# Mutating a minibinder against an Asgard group DUF4268 protein

The target is a DUF4268 domain-containing protein from the Asgard group, possibly just one domain of it.

Target sequence: MSEDSSKANWVKEQVASYLDLLDMKHSWNDDKREFELLFKERKDNLPASPMVTEEEDHFRYKIKVLLSEKWVQVYCDVYPLNKIPEEKKTEILLDLLGANRKYAEVCFDYDEKRQIIGSSQEMMVQGLNFDAFREEFLAVPWAVKRFWAEIAKKHDLE

Starting binder sequence: SYLEAFEKALAENKYDEEFAEEARAIIRRYEASGGDPLIFKELMRKLKSNPDFDWTDFIFFLFQ

All structures and binding effects here are computed rather than measured.

## Candidate 1

What is D54E likely to do to binding? Likely enhance it. This binder loop position keeps its salt bridge to target K145, and the longer glutamate adds a hydrogen bond to target N45. Binder D57 also pairs with K145. These gains may outweigh sitting near the like-charged target E41. The candidate becomes the best design so far.

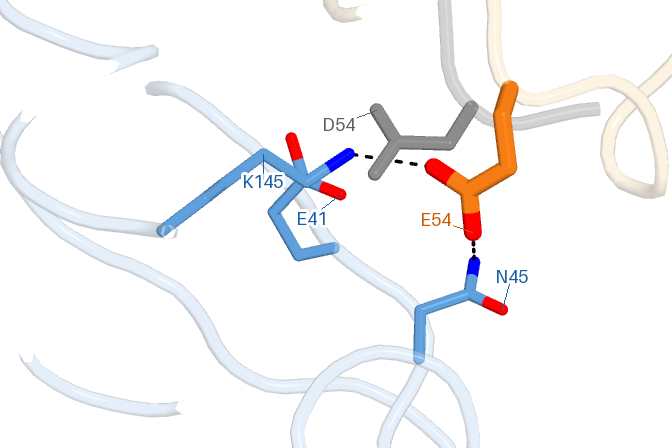
D54E with target E41, N45 and K145, showing the old side chain in gray, the new one in orange and target residues in blue. The close-ups each come from a single predicted structure, whose polar contacts are dashed; the text counts only contacts that most of the models share.

## Candidate 2

Would Q64M hurt how this binder sticks to the target? Yes, it is predicted to hurt. The binder's terminal glutamine has no lasting contact, and methionine only grazes target W142. Binder F63 gains packing against target L138 and W142, so the contacts do not explain the loss.

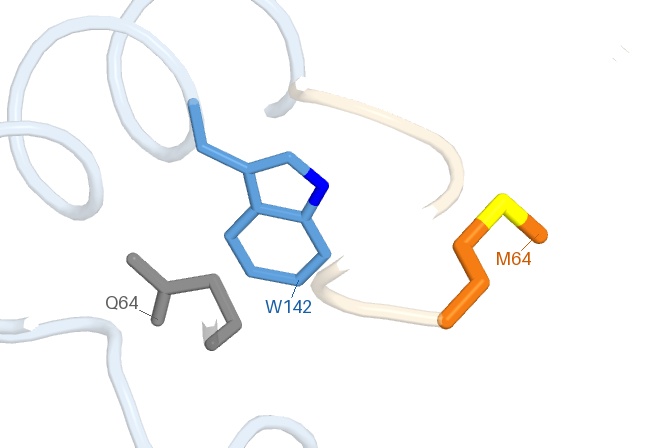
Q64M with target W142, the old binder overlaid on the new pose.

## Candidate 3

Is the variant with K48R and F63Y worth pursuing? No, it is predicted to bind worse. In binder helix 3, R48 keeps the hydrogen bond to the backbone of target D23 and touches M24, but loses the salt bridge to D23. In helix 4, Y63 leaves target R134 for E105, E135 and A139, hydrogen bonding to the E135 backbone. Either mutation could be responsible.

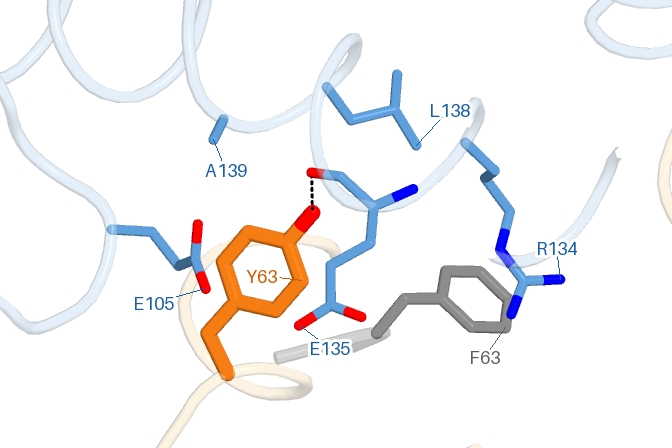
F63Y with target E105, R134, E135, L138 and A139, the old binder overlaid on the new pose.

## Candidate 4

Gain, loss or no change from Y30F, K48Y, T56A and F61L together? A large predicted loss. Without its hydroxyl, F30 in binder helix 2 cannot hydrogen bond to target R134. Y48 gives up target D23 to lie against M24 and F39, with a backbone hydrogen bond to K40. In helix 4, the smaller A56 loses target P141, and L61 loses W142. The lost polar bonds are plausible causes, but no single mutation can be blamed.

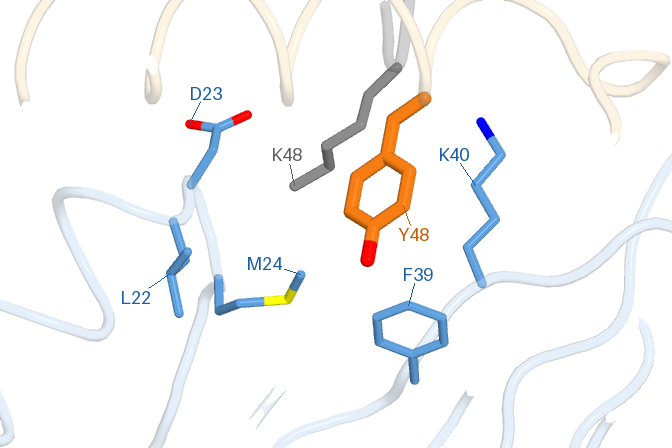
K48Y with target L22, D23, M24, F39 and K40.

## Candidate 5

Which binds more strongly, R45H or the best design so far? The best design so far, by prediction. R45 in binder helix 3 rests against target D23 and forms a salt bridge with it. Histidine, shorter and mostly neutral, offers only a hydrogen bond. This acidic target loop seems to prefer a positively charged partner.

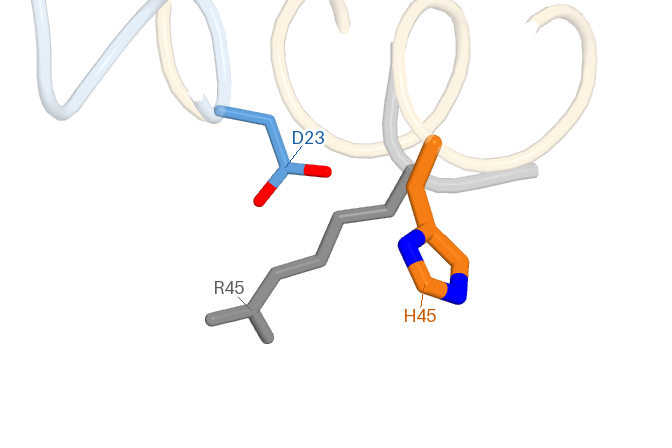
R45H with target D23.

## Candidate 6

How does binding shift, if at all, with M44F? It is predicted to shift sharply downward. M44 in binder helix 3 nestles against target L22, whereas phenylalanine contacts M24 and L138 instead. Both side chains are hydrophobic, so shape may be the issue: flexible methionine can adopt a fit that a rigid ring cannot.

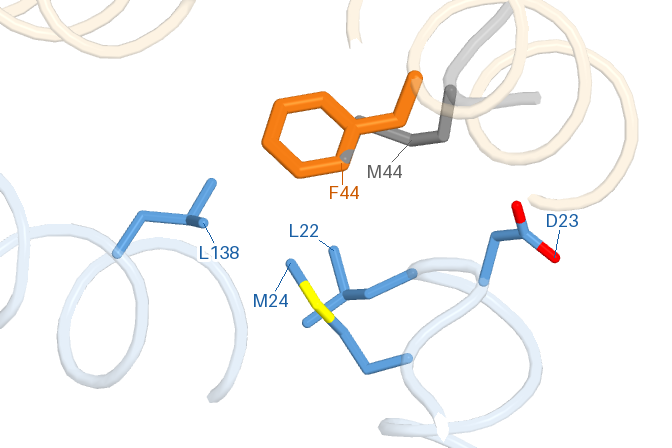
M44F with target L22, D23, M24 and L138.

## Candidate 7

What is E54S likely to do to binding? Likely diminish it greatly. The binder's glutamate reaches target N45 and K145, while serine is short and uncharged. Losing those links may matter, but the complex cannot be modelled reliably, so serine's own contacts are unknown.

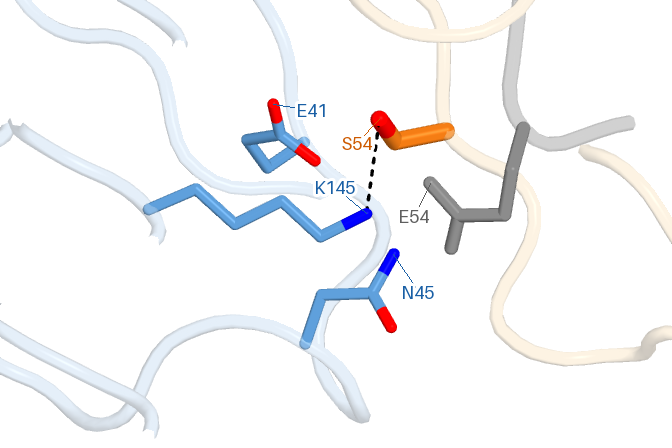
E54S with target E41, N45 and K145.

## Candidate 8

Would K14G, I26L, E54L and F61L together hurt binding? No, they likely have no real effect. Binder positions 14, in a loop, and 26, in helix 2, stay clear of the target. L54 trades the bonds to target N45 and K145 for packing against R42, and escapes the like charge of E41. L61 loses target W142, while binder K48 and F60 gain contacts.

Position 54 evidently can do without a charge in this combination, perhaps because the changes offset one another. None is carried forward.

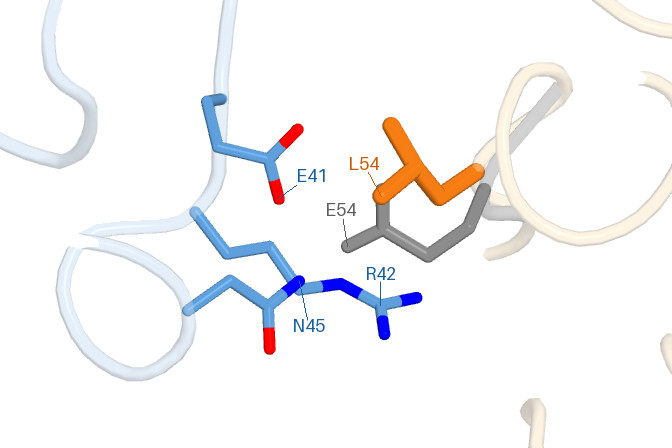
E54L with target E41, R42 and N45, the old binder overlaid on the new pose.

## Candidate 9

Is K48R alone worth pursuing? No, it is predicted to bind worse. As in candidate 3, the binder's arginine keeps the hydrogen bond to the backbone of target D23 but loses the salt bridge. The charge is unchanged, which suggests that lysine's compact tip is better placed to make both interactions.

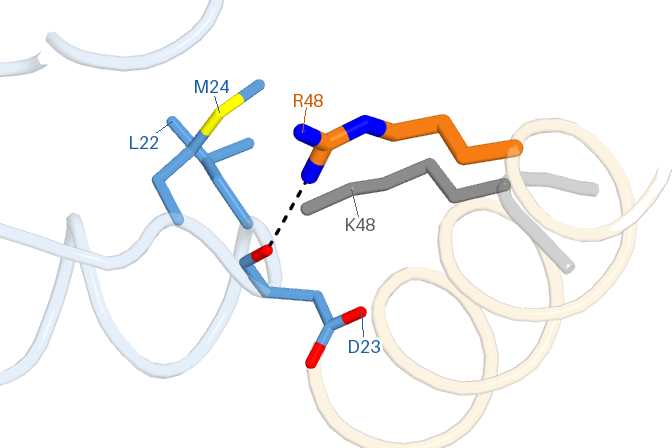
K48R with target L22, D23 and M24.

## Candidate 10

Gain, loss or no change from K41Q, R45K, E54D and F61L together? A predicted gain. In binder helix 3, Q41 stays against target L21 and adds a hydrogen bond to the D20 backbone, while K45 preserves the salt bridge to D23. D54 loses target K145 but keeps N45 and leans on R42. L61 leaves target W142, and binder F60 gains P141 and K145.

This comparison cannot divide the credit. All four mutations carry forward in the new best design so far.

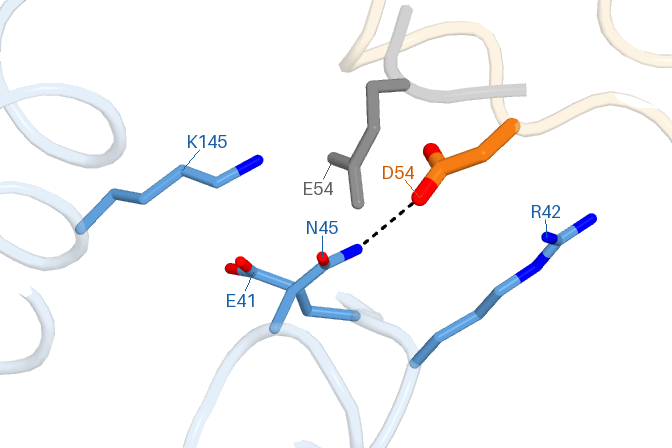
E54D with target E41, R42, N45 and K145.

## Candidate 11

Which binds more strongly, the variant with D54Q, F60Y, F63L and Q64V or the best design so far? The best design so far is predicted to. Binder Q54 keeps target R42 and N45, and Y60 keeps its packing while adding a hydrogen bond to the target's P141 backbone. L63 swaps target E105 and W142 for E135, and V64 loses a faint touch on W142. Thinner coverage of that tryptophan may contribute, though no mutation is isolated.

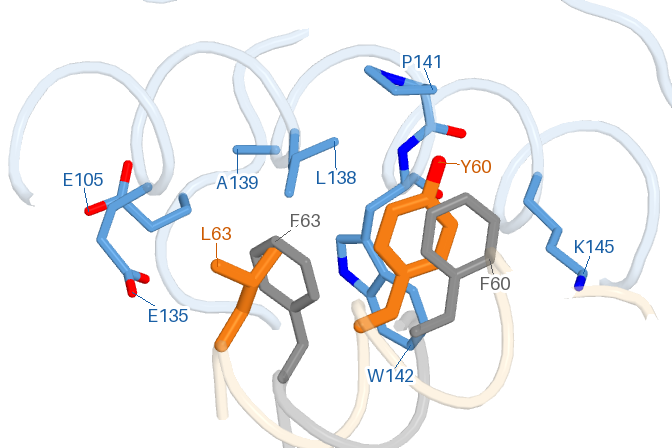
F60Y and F63L with target E105, E135, L138, A139, P141, W142 and K145.

## Candidate 12

How does binding shift, if at all, with Q41K? It is predicted to fall steeply. The binder's lysine still lies against target D20 and L21, but the hydrogen bond to the D20 backbone disappears. A neutral amide seems to suit this spot better than a positive charge, despite the nearby acid. This reversal suggests that K41Q contributes to the gain in candidate 10.

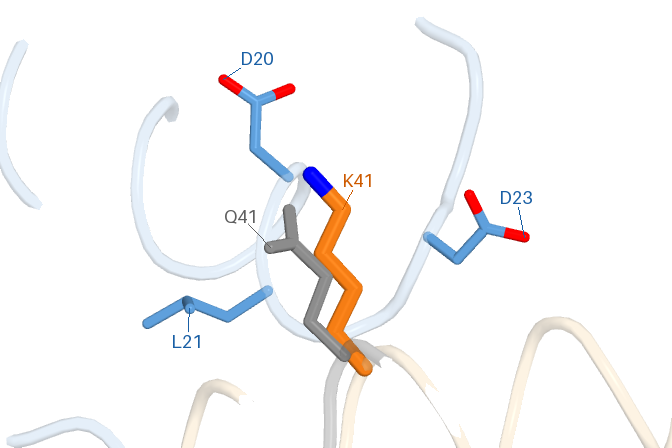
Q41K with target D20, L21 and D23.

## Candidate 13

What are K45R and L61S together likely to do to binding? Likely enhance it. Binder R45 makes the same kinds of contact with target D23 as lysine, and neither leucine nor serine at 61 steadily touches the target. Elsewhere, binder T56 gains packing and a hydrogen bond with target E41, and F63 moves from target E105 and A139 to R134.

The benefit may come from slight reseating of helix 4, but neither mutation can take the credit alone. Both carry forward in the new best design so far.

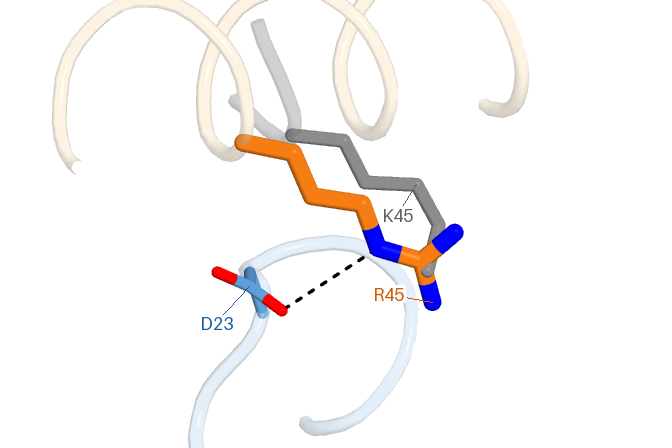
K45R with target D23.

## Candidate 14

Would K48Q hurt how this binder sticks? Yes, it is predicted to hurt. The binder's lysine engages target D23 through packing, a backbone hydrogen bond and a salt bridge, while neutral glutamine manages only a hydrogen bond. A new salt bridge from binder D54 to target K145 apparently does not compensate. Every replacement tried at 48 loses the charge pairing with D23.

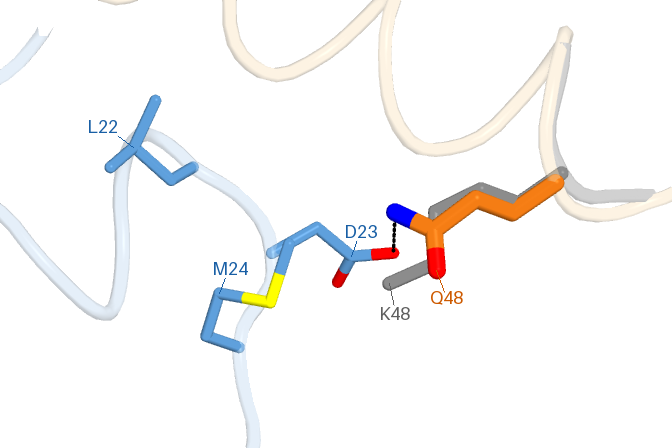
K48Q with target L22, D23 and M24.

## Candidate 15

Is F60L worth pursuing? Not for binding, which is predicted to stay about the same. In binder helix 4, leucine keeps phenylalanine's contacts with target F39, P141, W142 and K145 and adds L138, though binder D52 loses a backbone hydrogen bond to target R42. This patch seems to accept hydrophobic bulk without requiring a ring. F60 stays.

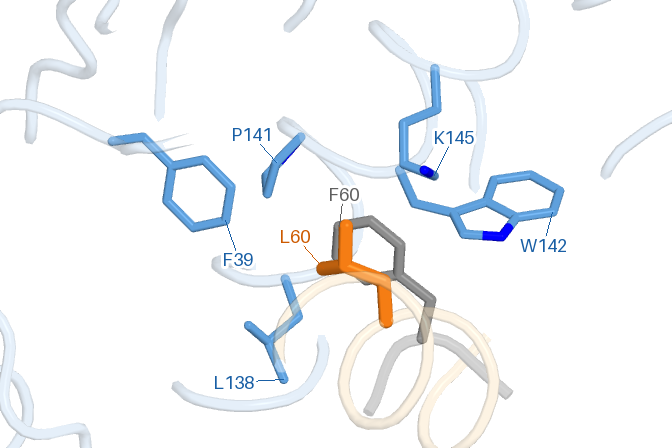
F60L with target F39, L138, P141, W142 and K145.

## Candidate 16

Gain, loss or no change from P51E and I59M together? A large predicted loss. Binder P51 sits in a loop and only brushes target R42, while I59 in helix 4 rests on target L138. Removing proline may loosen the loop, or methionine may fit poorly. With no reliable model of the new complex, both explanations remain guesses.

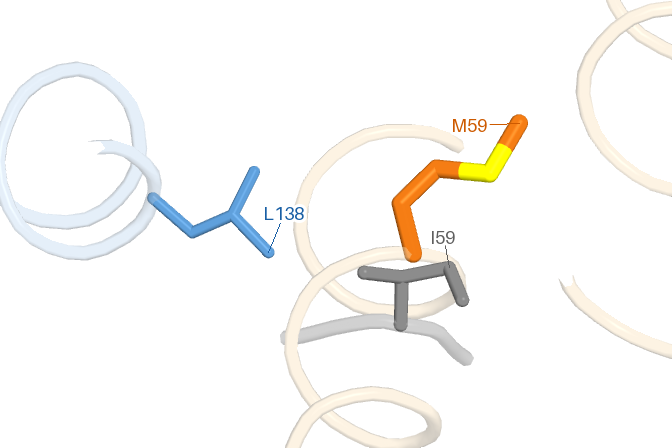
I59M with target L138.

## Candidate 17

Which binds more strongly, the variant with M44V, T56M, F60I and F63Y or the best design so far? The best design so far, by a wide predicted margin. The binder's short V44 scarcely reaches target L22. M56 keeps target F39 but loses E41, and I60 retains only W142. Y63 hydrogen bonds to target R134 but leaves L138. Binder D54 also loses target R42 and N45. Contact thins across the interface, with no one mutation shown to be the cause.

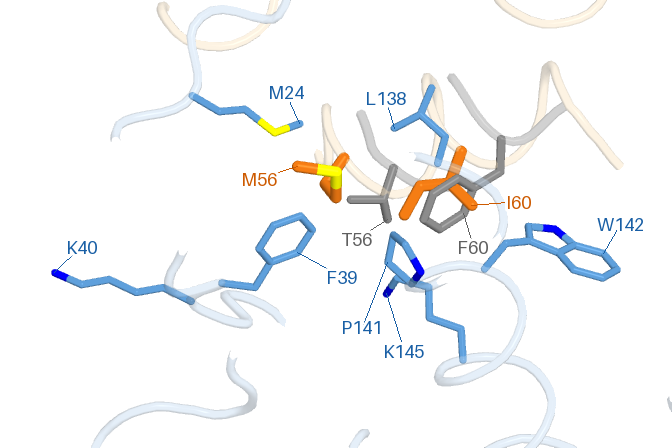
T56M and F60I with target M24, F39, K40, L138, P141, W142 and K145.

## The final design

Candidate 13 is the best overall, with a confidently modelled interface and far better predicted binding than the start. Because positions 45 and 54 return to their original residues, its only net mutations are K41Q and F61S.

Final binder sequence: SYLEAFEKALAENKYDEEFAEEARAIIRRYEASGGDPLIFQELMRKLKSNPDFDWTDFIFSLFQ

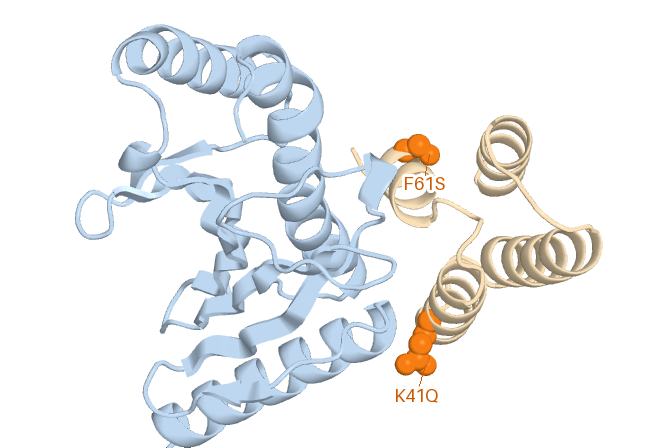
The whole final complex, with the target pale blue, the binder pale orange and side chains that differ from the start as orange spheres.

## What this target wants

Along binder helix 3, the predictions favor glutamine at 41 for the backbone of target D20, and flexible methionine at 44 for target L22. Target D23 is best served by lysine at 48 and a positive charge at 45, where the final design has arginine. Binder P37, L38 and F40 cover target L21, L22 and F130, and Y30 hydrogen bonds to target R134, though none of these is tested alone.

Along helix 4, the predictions favor keeping hydrophobic side chains at binder 55, 59, 60 and 63, facing target M24, F39, L138, P141 and W142. Position 60 accepts phenylalanine or leucine. Binder T56 hydrogen bonds to target E41, D57 pairs with K145, and position 61 need not touch the target. At binder loop position 54, both aspartate and glutamate can reach target N45, and leucine is tolerated in one combination.

The predictions argue against lysine at binder 41, phenylalanine at 44, histidine at 45, arginine or glutamine at 48, serine at 54 and methionine at 64. They favor preserving the specific bonds to target D20 and D23 over simply adding contacts.